The starting design is a 63-residue minibinder whose two helices lie against a Vibrio outer membrane protein with a beta-barrel domain.

Target: MKNLNRTAFAWLAMILPCTAFSAGFENSAFIVKGGTSSFNDTDTKDAFSGSAVGIELFNLQQAPIFSAILGGGYLSHTRQDASKGEDALKIADTSLGFALGIGFTENVSVYGKLGLSYLETDIKNYRSADLGHKVYGLGLNSGVGIMYHLGQLSLGAEFIRNDIAQNNSSSVDYLNGTYSNWYITAGYAF

Starting binder: ERKRLSKLIKKAALDFAREALEIFREALKEYEGDPDNPAFLAALEAVIDAIERMIKRFEEAAR

This is the structural model for those sequences.
């Protein structure tokens, strides 16, 4: 697990320089999104659920004939609440990554995401004697989604997963686990 | 009207990218003192570089 996470981050370090919002503002969209949040702690097996909202810059470029292959990137910030009884987590997730997609018609695209998240989590009542009230971590951010495009407007849905990478230090200032989100998205191309 | 909306969104996008850049720079500082995480440092440095390039392109397009 630790070596797999390091390998994944090494691949991100190699491919992220290839990501580009290559045309400045062309083919970019400003996204607002909202949906569900869940967190599964791998150490304790506790499960949390709640909601998430956020904004994103999203770019996919170029469509070949019939089966268009699209490439680009995303920069996202989301705020999430997840709870289990009186235990609560408030998560701020900032992510950058690479997107790859396929256009089926001139109006529909399906895409995948792979990137890096920096997660800051405020903790209420949950393991706070051990973790304190605020922890941070790096996550492998990945996802899939679909968008329907109407001119400059788009509507879509996506599933996002963050697998938290454990720091090699002996610090216990972070939560090991997986955050997951289902989002409805609305965007404006600028 | 459409041109005004696009200018506002471009400014908001640039401001967002600048704020995200600072967040990742602070994250890099949290991990810089840990020599056991070279892949994390490399990934954070690549992210910072990508956002810096994105901001430059947005600034050029806004002229």

Helix 1 runs across the target's strands, setting its Phe16 among target Ile55, Leu57 and Leu75, and its Ile23, Phe24 and Ala27 against target Tyr118. Helix 2 meets both the strands and the target's N-terminal helical region, from Arg6 to Phe25. The interface is mostly hydrophobic. All structures and outcomes here are computed, and none has been confirmed by experiment.

## Trial 1: F16V

F16V is flagged in the prediction as probably binding far more loosely than the starting design. The binder's Phe16 ring covers target residues 55–57 and 75–77, and with valine there the binder cannot be placed reliably. A short, branched side chain presumably cannot span both strands.

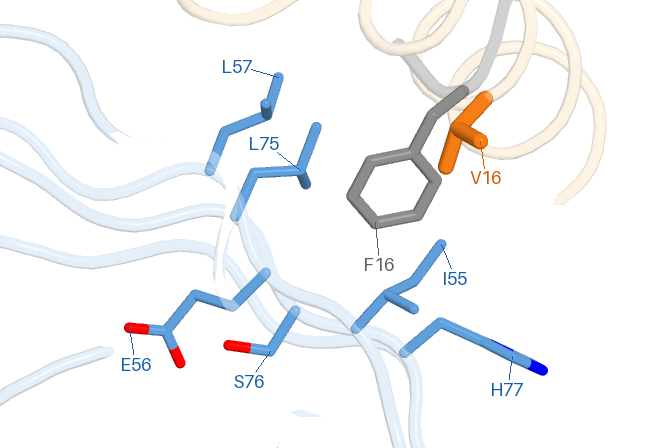
F16V laid onto the earlier pose, with the old side chain gray, the new one orange, and target residues including Ile55, Leu57 and Leu75 blue. The close-ups each come from a single predicted structure, whose polar contacts are dashed; the text goes by what most predictions agree on, which may be fewer bonds.

## Trial 2: A13S, F16L, R53E

Together, A13S, F16L and R53E appear highly detrimental to predicted binding. In the starting design, Ala13 touches target Leu57 and Phe190, and Arg53 hydrogen-bonds to the backbone of target Pro17. The variant has no dependable pose. Losing the Phe16 ring is a plausible cause, though it is not isolated here.

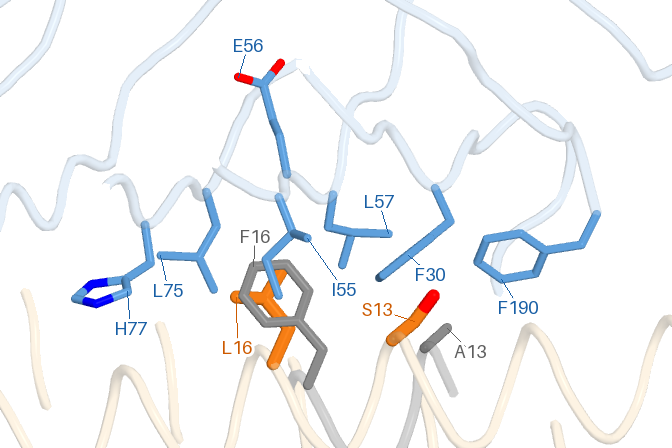
F16L and A13S beside target Ile55, Leu57, Leu75 and Phe190.

## Trial 3: A27V, A42G, A61R

After A27V, A42G and A61R, the binder is predicted to hold on far more loosely than the current lead, and its placement becomes uncertain. Ala27 originally rests on target Tyr118 and Ala61 on target Phe25, while Ala42 only grazes the surface. Larger side chains could crowd the first two sites, and glycine could weaken helix 2.

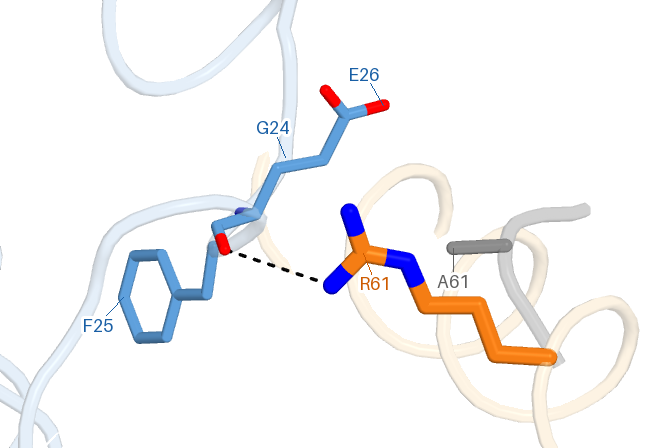
A61R with target Gly24, Phe25 and Glu26.

## Trial 4: F24H, L44V, A61M

Adding F24H, L44V and A61M is expected to make binding much weaker. In the lead, Phe24 lies on target Thr94, Ser95 and Tyr118, and Leu44 on target Leu116 and Leu138. A more polar ring and a shorter branch may cover these patches poorly, but without a reliable pose, methionine near target Phe25 cannot be cleared either.

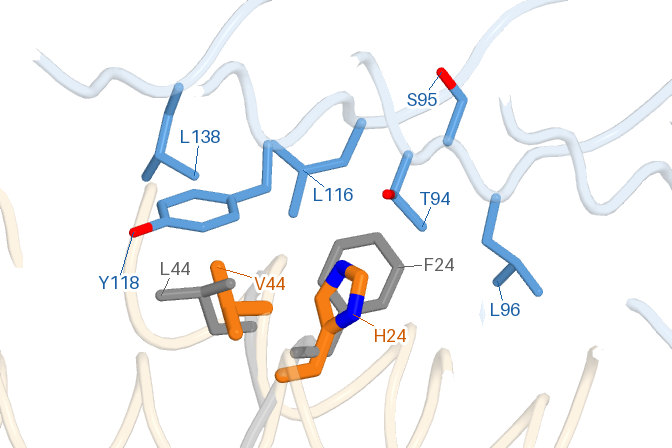
F24H and L44V laid onto the earlier pose, with target Thr94, Leu116, Tyr118 and Leu138.

## Trial 5: A13S

A13S alone is modelled as probably binding more tightly, and it becomes the current lead. Serine keeps alanine's contact with target Leu57 and gives up the one with Phe190, so the contacts do not explain the gain. The result does suggest that serine was not the trouble in trial 2.

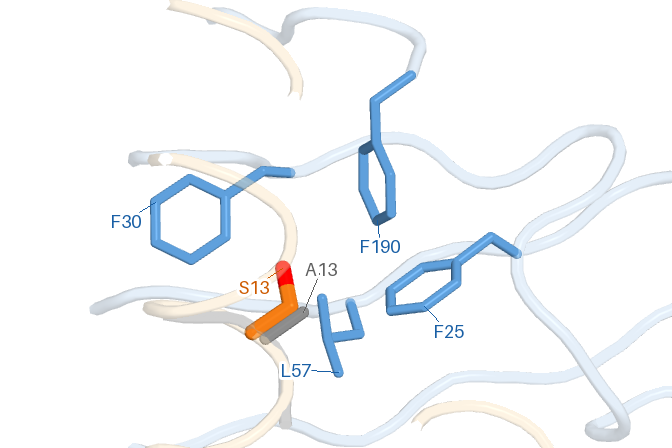
A13S among target Phe25, Phe30, Leu57 and Phe190.

## Trial 6: F40E, R57Q, F58L

F40E, R57Q and F58L appear beneficial to predicted binding. Phe40 lay on target Leu138 and Ala165; glutamate keeps Leu138, reaches Phe9 and forms a salt bridge with Arg6. Arg57 touched target Gly24, whereas glutamine hydrogen-bonds to the backbone of target Phe21 and Ser22. Position 58 trades target Gly24, Phe25 and Leu57 for Phe190.

The new polar pairings plausibly anchor helix 2 to the target's helical region, although no single mutation can take the credit. All three join A13S in the current lead.

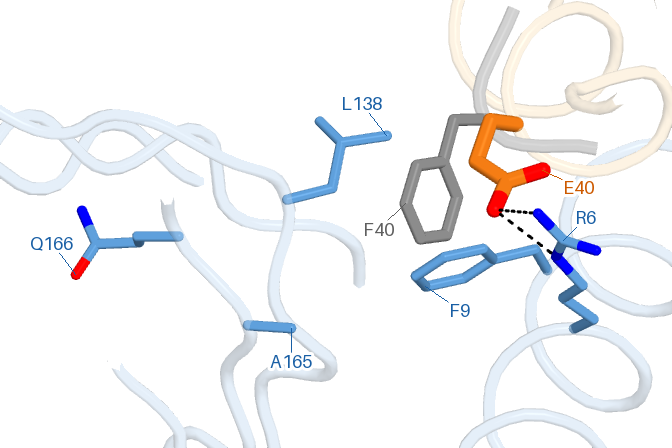
F40E with target Arg6, Phe9, Leu138 and Ala165.

## Trial 7: R2Q, L44P, A46V

After R2Q, L44P and A46V, the modelled hold is far looser than the current lead's. Proline loses Leu44's contacts with target Leu116 and Leu138 and, lacking an amide hydrogen, probably distorts helix 2. Position 46 keeps target Pro17 but exchanges Ala13 and Leu16 for Met14. Position 2 remains peripheral.

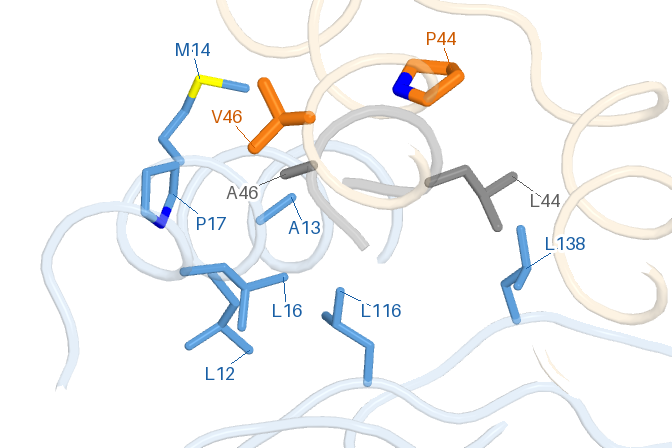
A46V and L44P with target Met14, Leu16, Pro17, Leu116 and Leu138.

## Trial 8: K10R, A50T, M54I

Adding K10R, A50T and M54I should leave predicted binding about the same, so the lead stands. Arginine meets target Phe190 as lysine did. Position 50 keeps target Leu96 but releases Phe21, which position 54 picks up as it leaves target Phe25 and Leu75. These exchanges may roughly cancel.

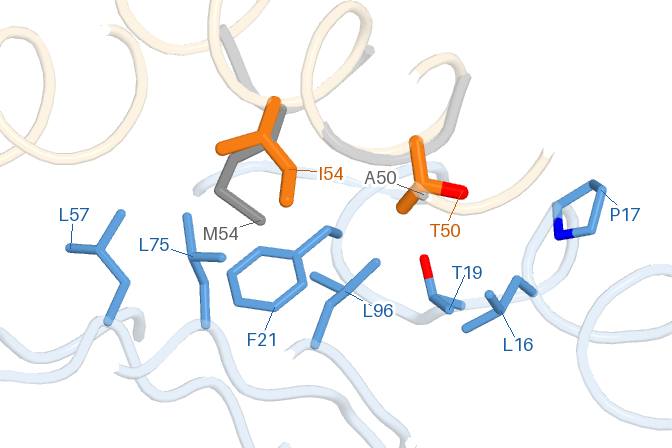
M54I and A50T with target Phe21, Leu75 and Leu96.

## Trial 9: V47A

V47A comes out as probably indistinguishable from the current lead in computed binding, and is not kept. Valine sits against target Leu96 and Leu116, which alanine only brushes. The binder's Phe24 shifts its contact from target Tyr118 to Leu116, perhaps compensating for the missing bulk.

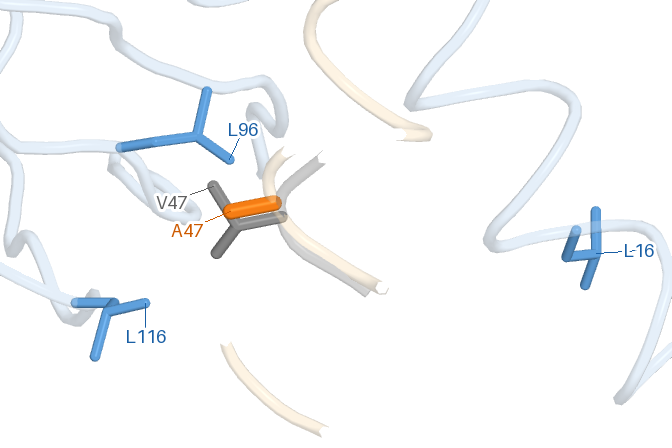
V47A facing target Leu16, Leu96 and Leu116.

## Trial 10: E30R, V47A, Q57S

E30R, V47A and Q57S appear inconsequential for predicted binding, and the lead is unchanged. Position 30 swaps a hydrogen bond to target Tyr136 for one to Tyr118 and a salt bridge with Glu120. Ala47 again makes little contact, and serine loses Gln57's hydrogen bonds to the target backbone. Either gains offset losses, or those bonds matter little.

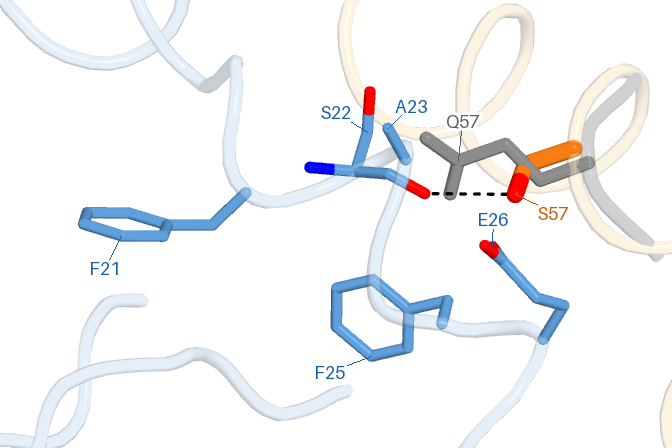
Q57S near target Phe21, Ser22, Phe25 and Glu26.

## Trial 11: L44R, A50W, Q57A

After L44R, A50W and Q57A, the binder is expected to grip far more loosely than the current lead. Neither Arg44 nor Ala57 keeps a stable contact. Trp50 adds target Pro17 and a hydrogen bond to Ser22, but the whole binder shifts. Its bulk may force that movement, and a charge at 44 probably suits target Leu116 and Leu138 badly.

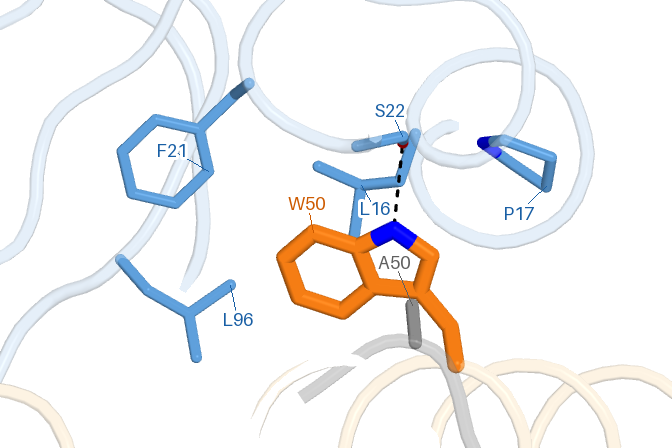
A50W, with the old binder laid onto the new pose, beside target Pro17, Phe21, Ser22 and Leu96.

## Trial 12: K10N, F16A, Y31K

Introducing K10N, F16A and Y31K should make predicted binding much weaker. No trustworthy pose emerges. The mutations remove the lysine lying on target Phe190, the ring spanning the strands, and the tyrosine hydrogen-bonded to the backbone of target Leu138. Given trial 1, losing Phe16 could be sufficient.

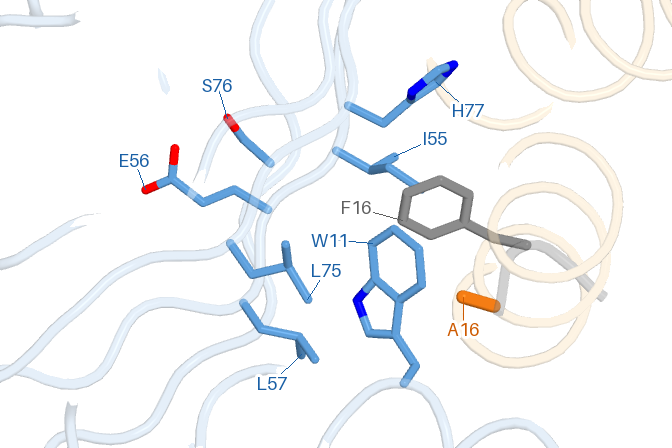
F16A over target Ile55, Leu57, Leu75 and His77.

## Trial 13: K10R

K10R alone is flagged as probably matching the current lead in predicted binding, and is not adopted. Both side chains lean on target Phe190, presumably through their similar aliphatic stems. The binder's Gln57 loses its hydrogen bond to target Phe21 at no evident cost.

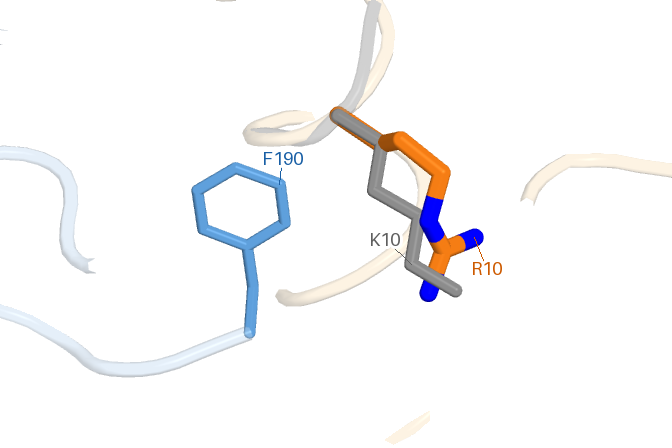
K10R beside target Phe190.

## Trial 14: A50T

A50T by itself appears neutral for computed binding, so alanine stays. Threonine touches the same target residues, Phe21 and Leu96. There seems to be room for a slightly larger side chain, but its hydroxyl gains no hydrogen bond to the target.

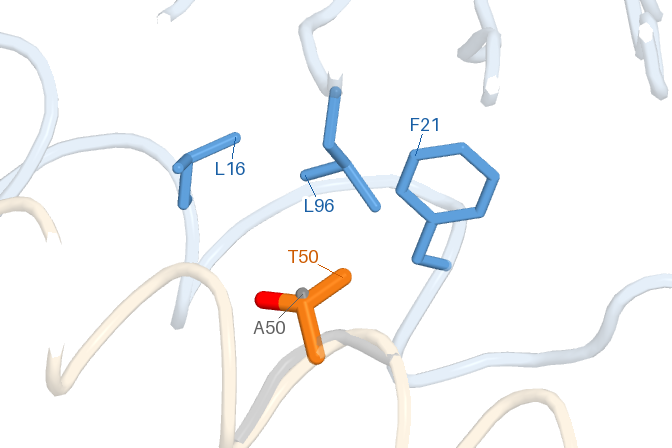
A50T with target Leu16, Phe21 and Leu96.

## Trial 15: L5V, I23Q, A39T

With L5V, I23Q and A39T, the binder is predicted to hold on more loosely than the current lead. Val5 still reaches target Tyr188, but glutamine largely gives up Ile23's packing against target Thr94 and Tyr118. Position 39 moves from target Arg6 to Phe9 and Ala10. Lost hydrophobic cover at 23 is a reasonable, unproven explanation.

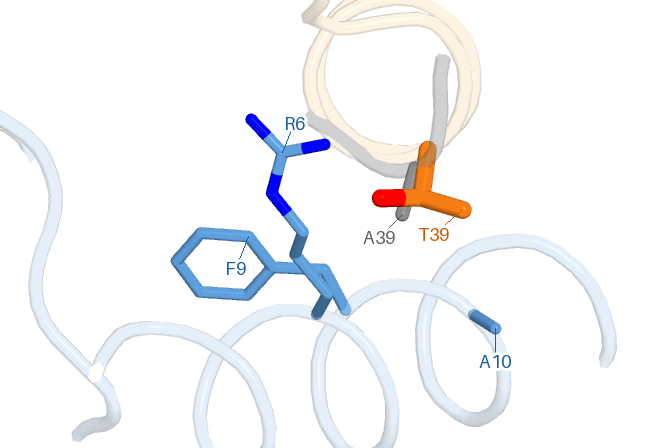
A39T with target Arg6, Phe9 and Ala10.

## Trial 16: K10M, V47F, L58N

Adding K10M, V47F and L58N is expected to weaken binding greatly. Met10 gains target Phe25, Phe47 gains target Leu16, and Asn58 leaves target Phe190 to hydrogen-bond with the Phe25 backbone. Meanwhile the binder's Leu44, Ala46 and Ala50 all lose packing, suggesting that the new ring props helix 2 away from the surface.

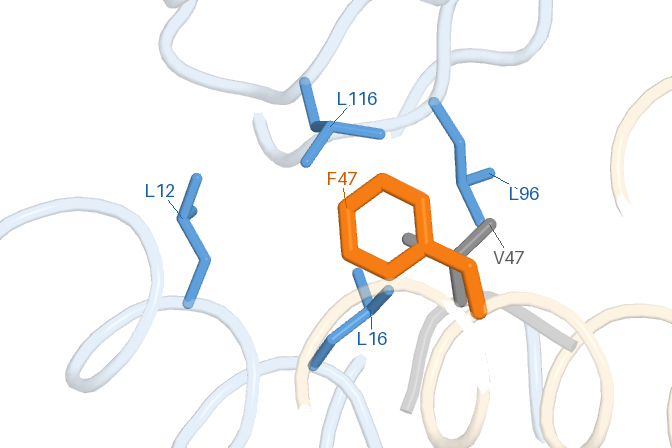
V47F among target Leu12, Leu16, Leu96 and Leu116.

## Trial 17: A27I

A27I is modelled as probably binding far more loosely than the current lead. Isoleucine keeps target Tyr118 and adds Leu138, but the binder's Tyr31 loses its hydrogen bond to that leucine's backbone. Binder Phe24 and Ile51 also lose target Ser95 and Leu75, respectively. The extra bulk seems to prevent close seating, which would fit valine in trial 3 too.

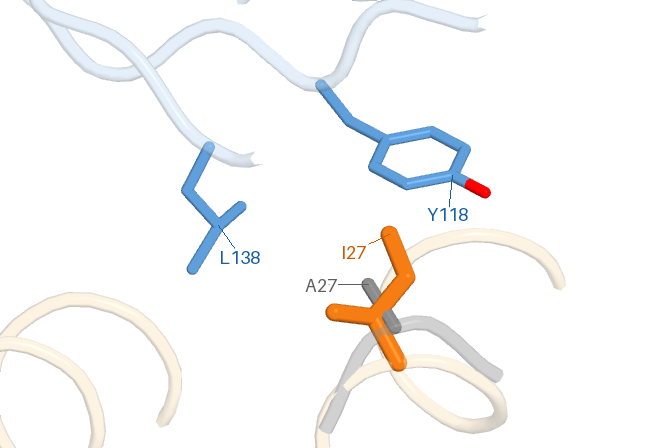
A27I against target Tyr118 and Leu138.

## Trial 18: R53K

R53K appears to make little difference to predicted binding, and is not kept. Arginine hydrogen-bonds to the backbone of target Leu16, whereas the shorter lysine only skims target Pro17. That bond probably contributes little.

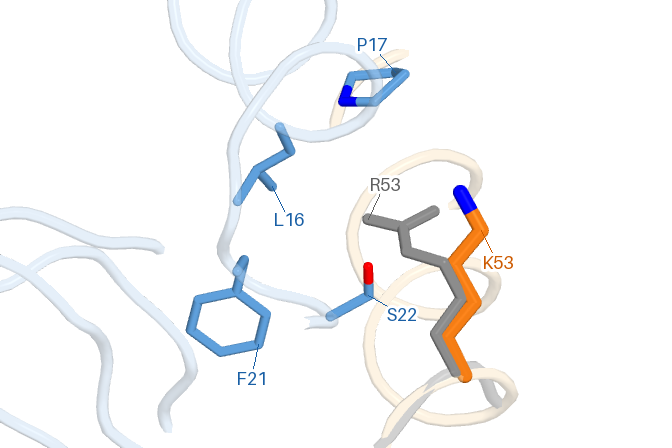
R53K near target Leu16, Pro17, Phe21 and Ser22.

## The best design and what the target wants

The best design is the one from trial 6, carrying A13S, F40E, R57Q and F58L. Its interface is modelled with confidence, and it is predicted to bind more tightly than the start.

Final binder: ERKRLSKLIKKASLDFAREALEIFREALKEYEGDPDNPAELAALEAVIDAIERMIKQLEEAAR

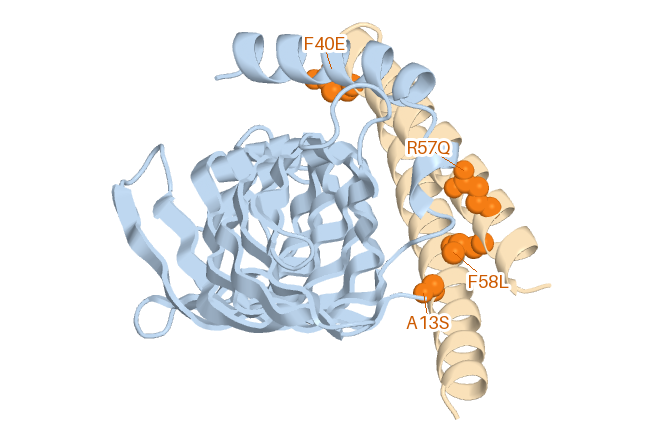
The final complex, with the target pale blue, the binder pale orange, and the side chains changed by A13S, F40E, R57Q and F58L as orange spheres.

The predictions favor a closely seated hydrophobic face across the target's strands. Its clearest anchor is an aromatic ring at binder position 16, over target Ile55, Leu57 and Leu75. They also favor serine at 13 and a small residue at 27, against target Tyr118. Hydrophobic side chains at binder positions 23, 24 and 44 look worth keeping, as does Tyr31, although these were only changed in combinations.

On helix 2, the favored set is glutamate at 40 opposite target Arg6, glutamine at 57 by the backbone of target Phe21 and Ser22, and leucine at 58 on target Phe190. The binder tolerates arginine at 10, alanine at 47, threonine at 50 and lysine at 53 without predicted gain.

The predictions argue against shrinking binder Phe16 or enlarging Ala27 and, less directly, against large rings at 47 or 50 and proline or arginine at 44. On this surface, a bulky side chain can gain contacts of its own while costing its neighbors theirs.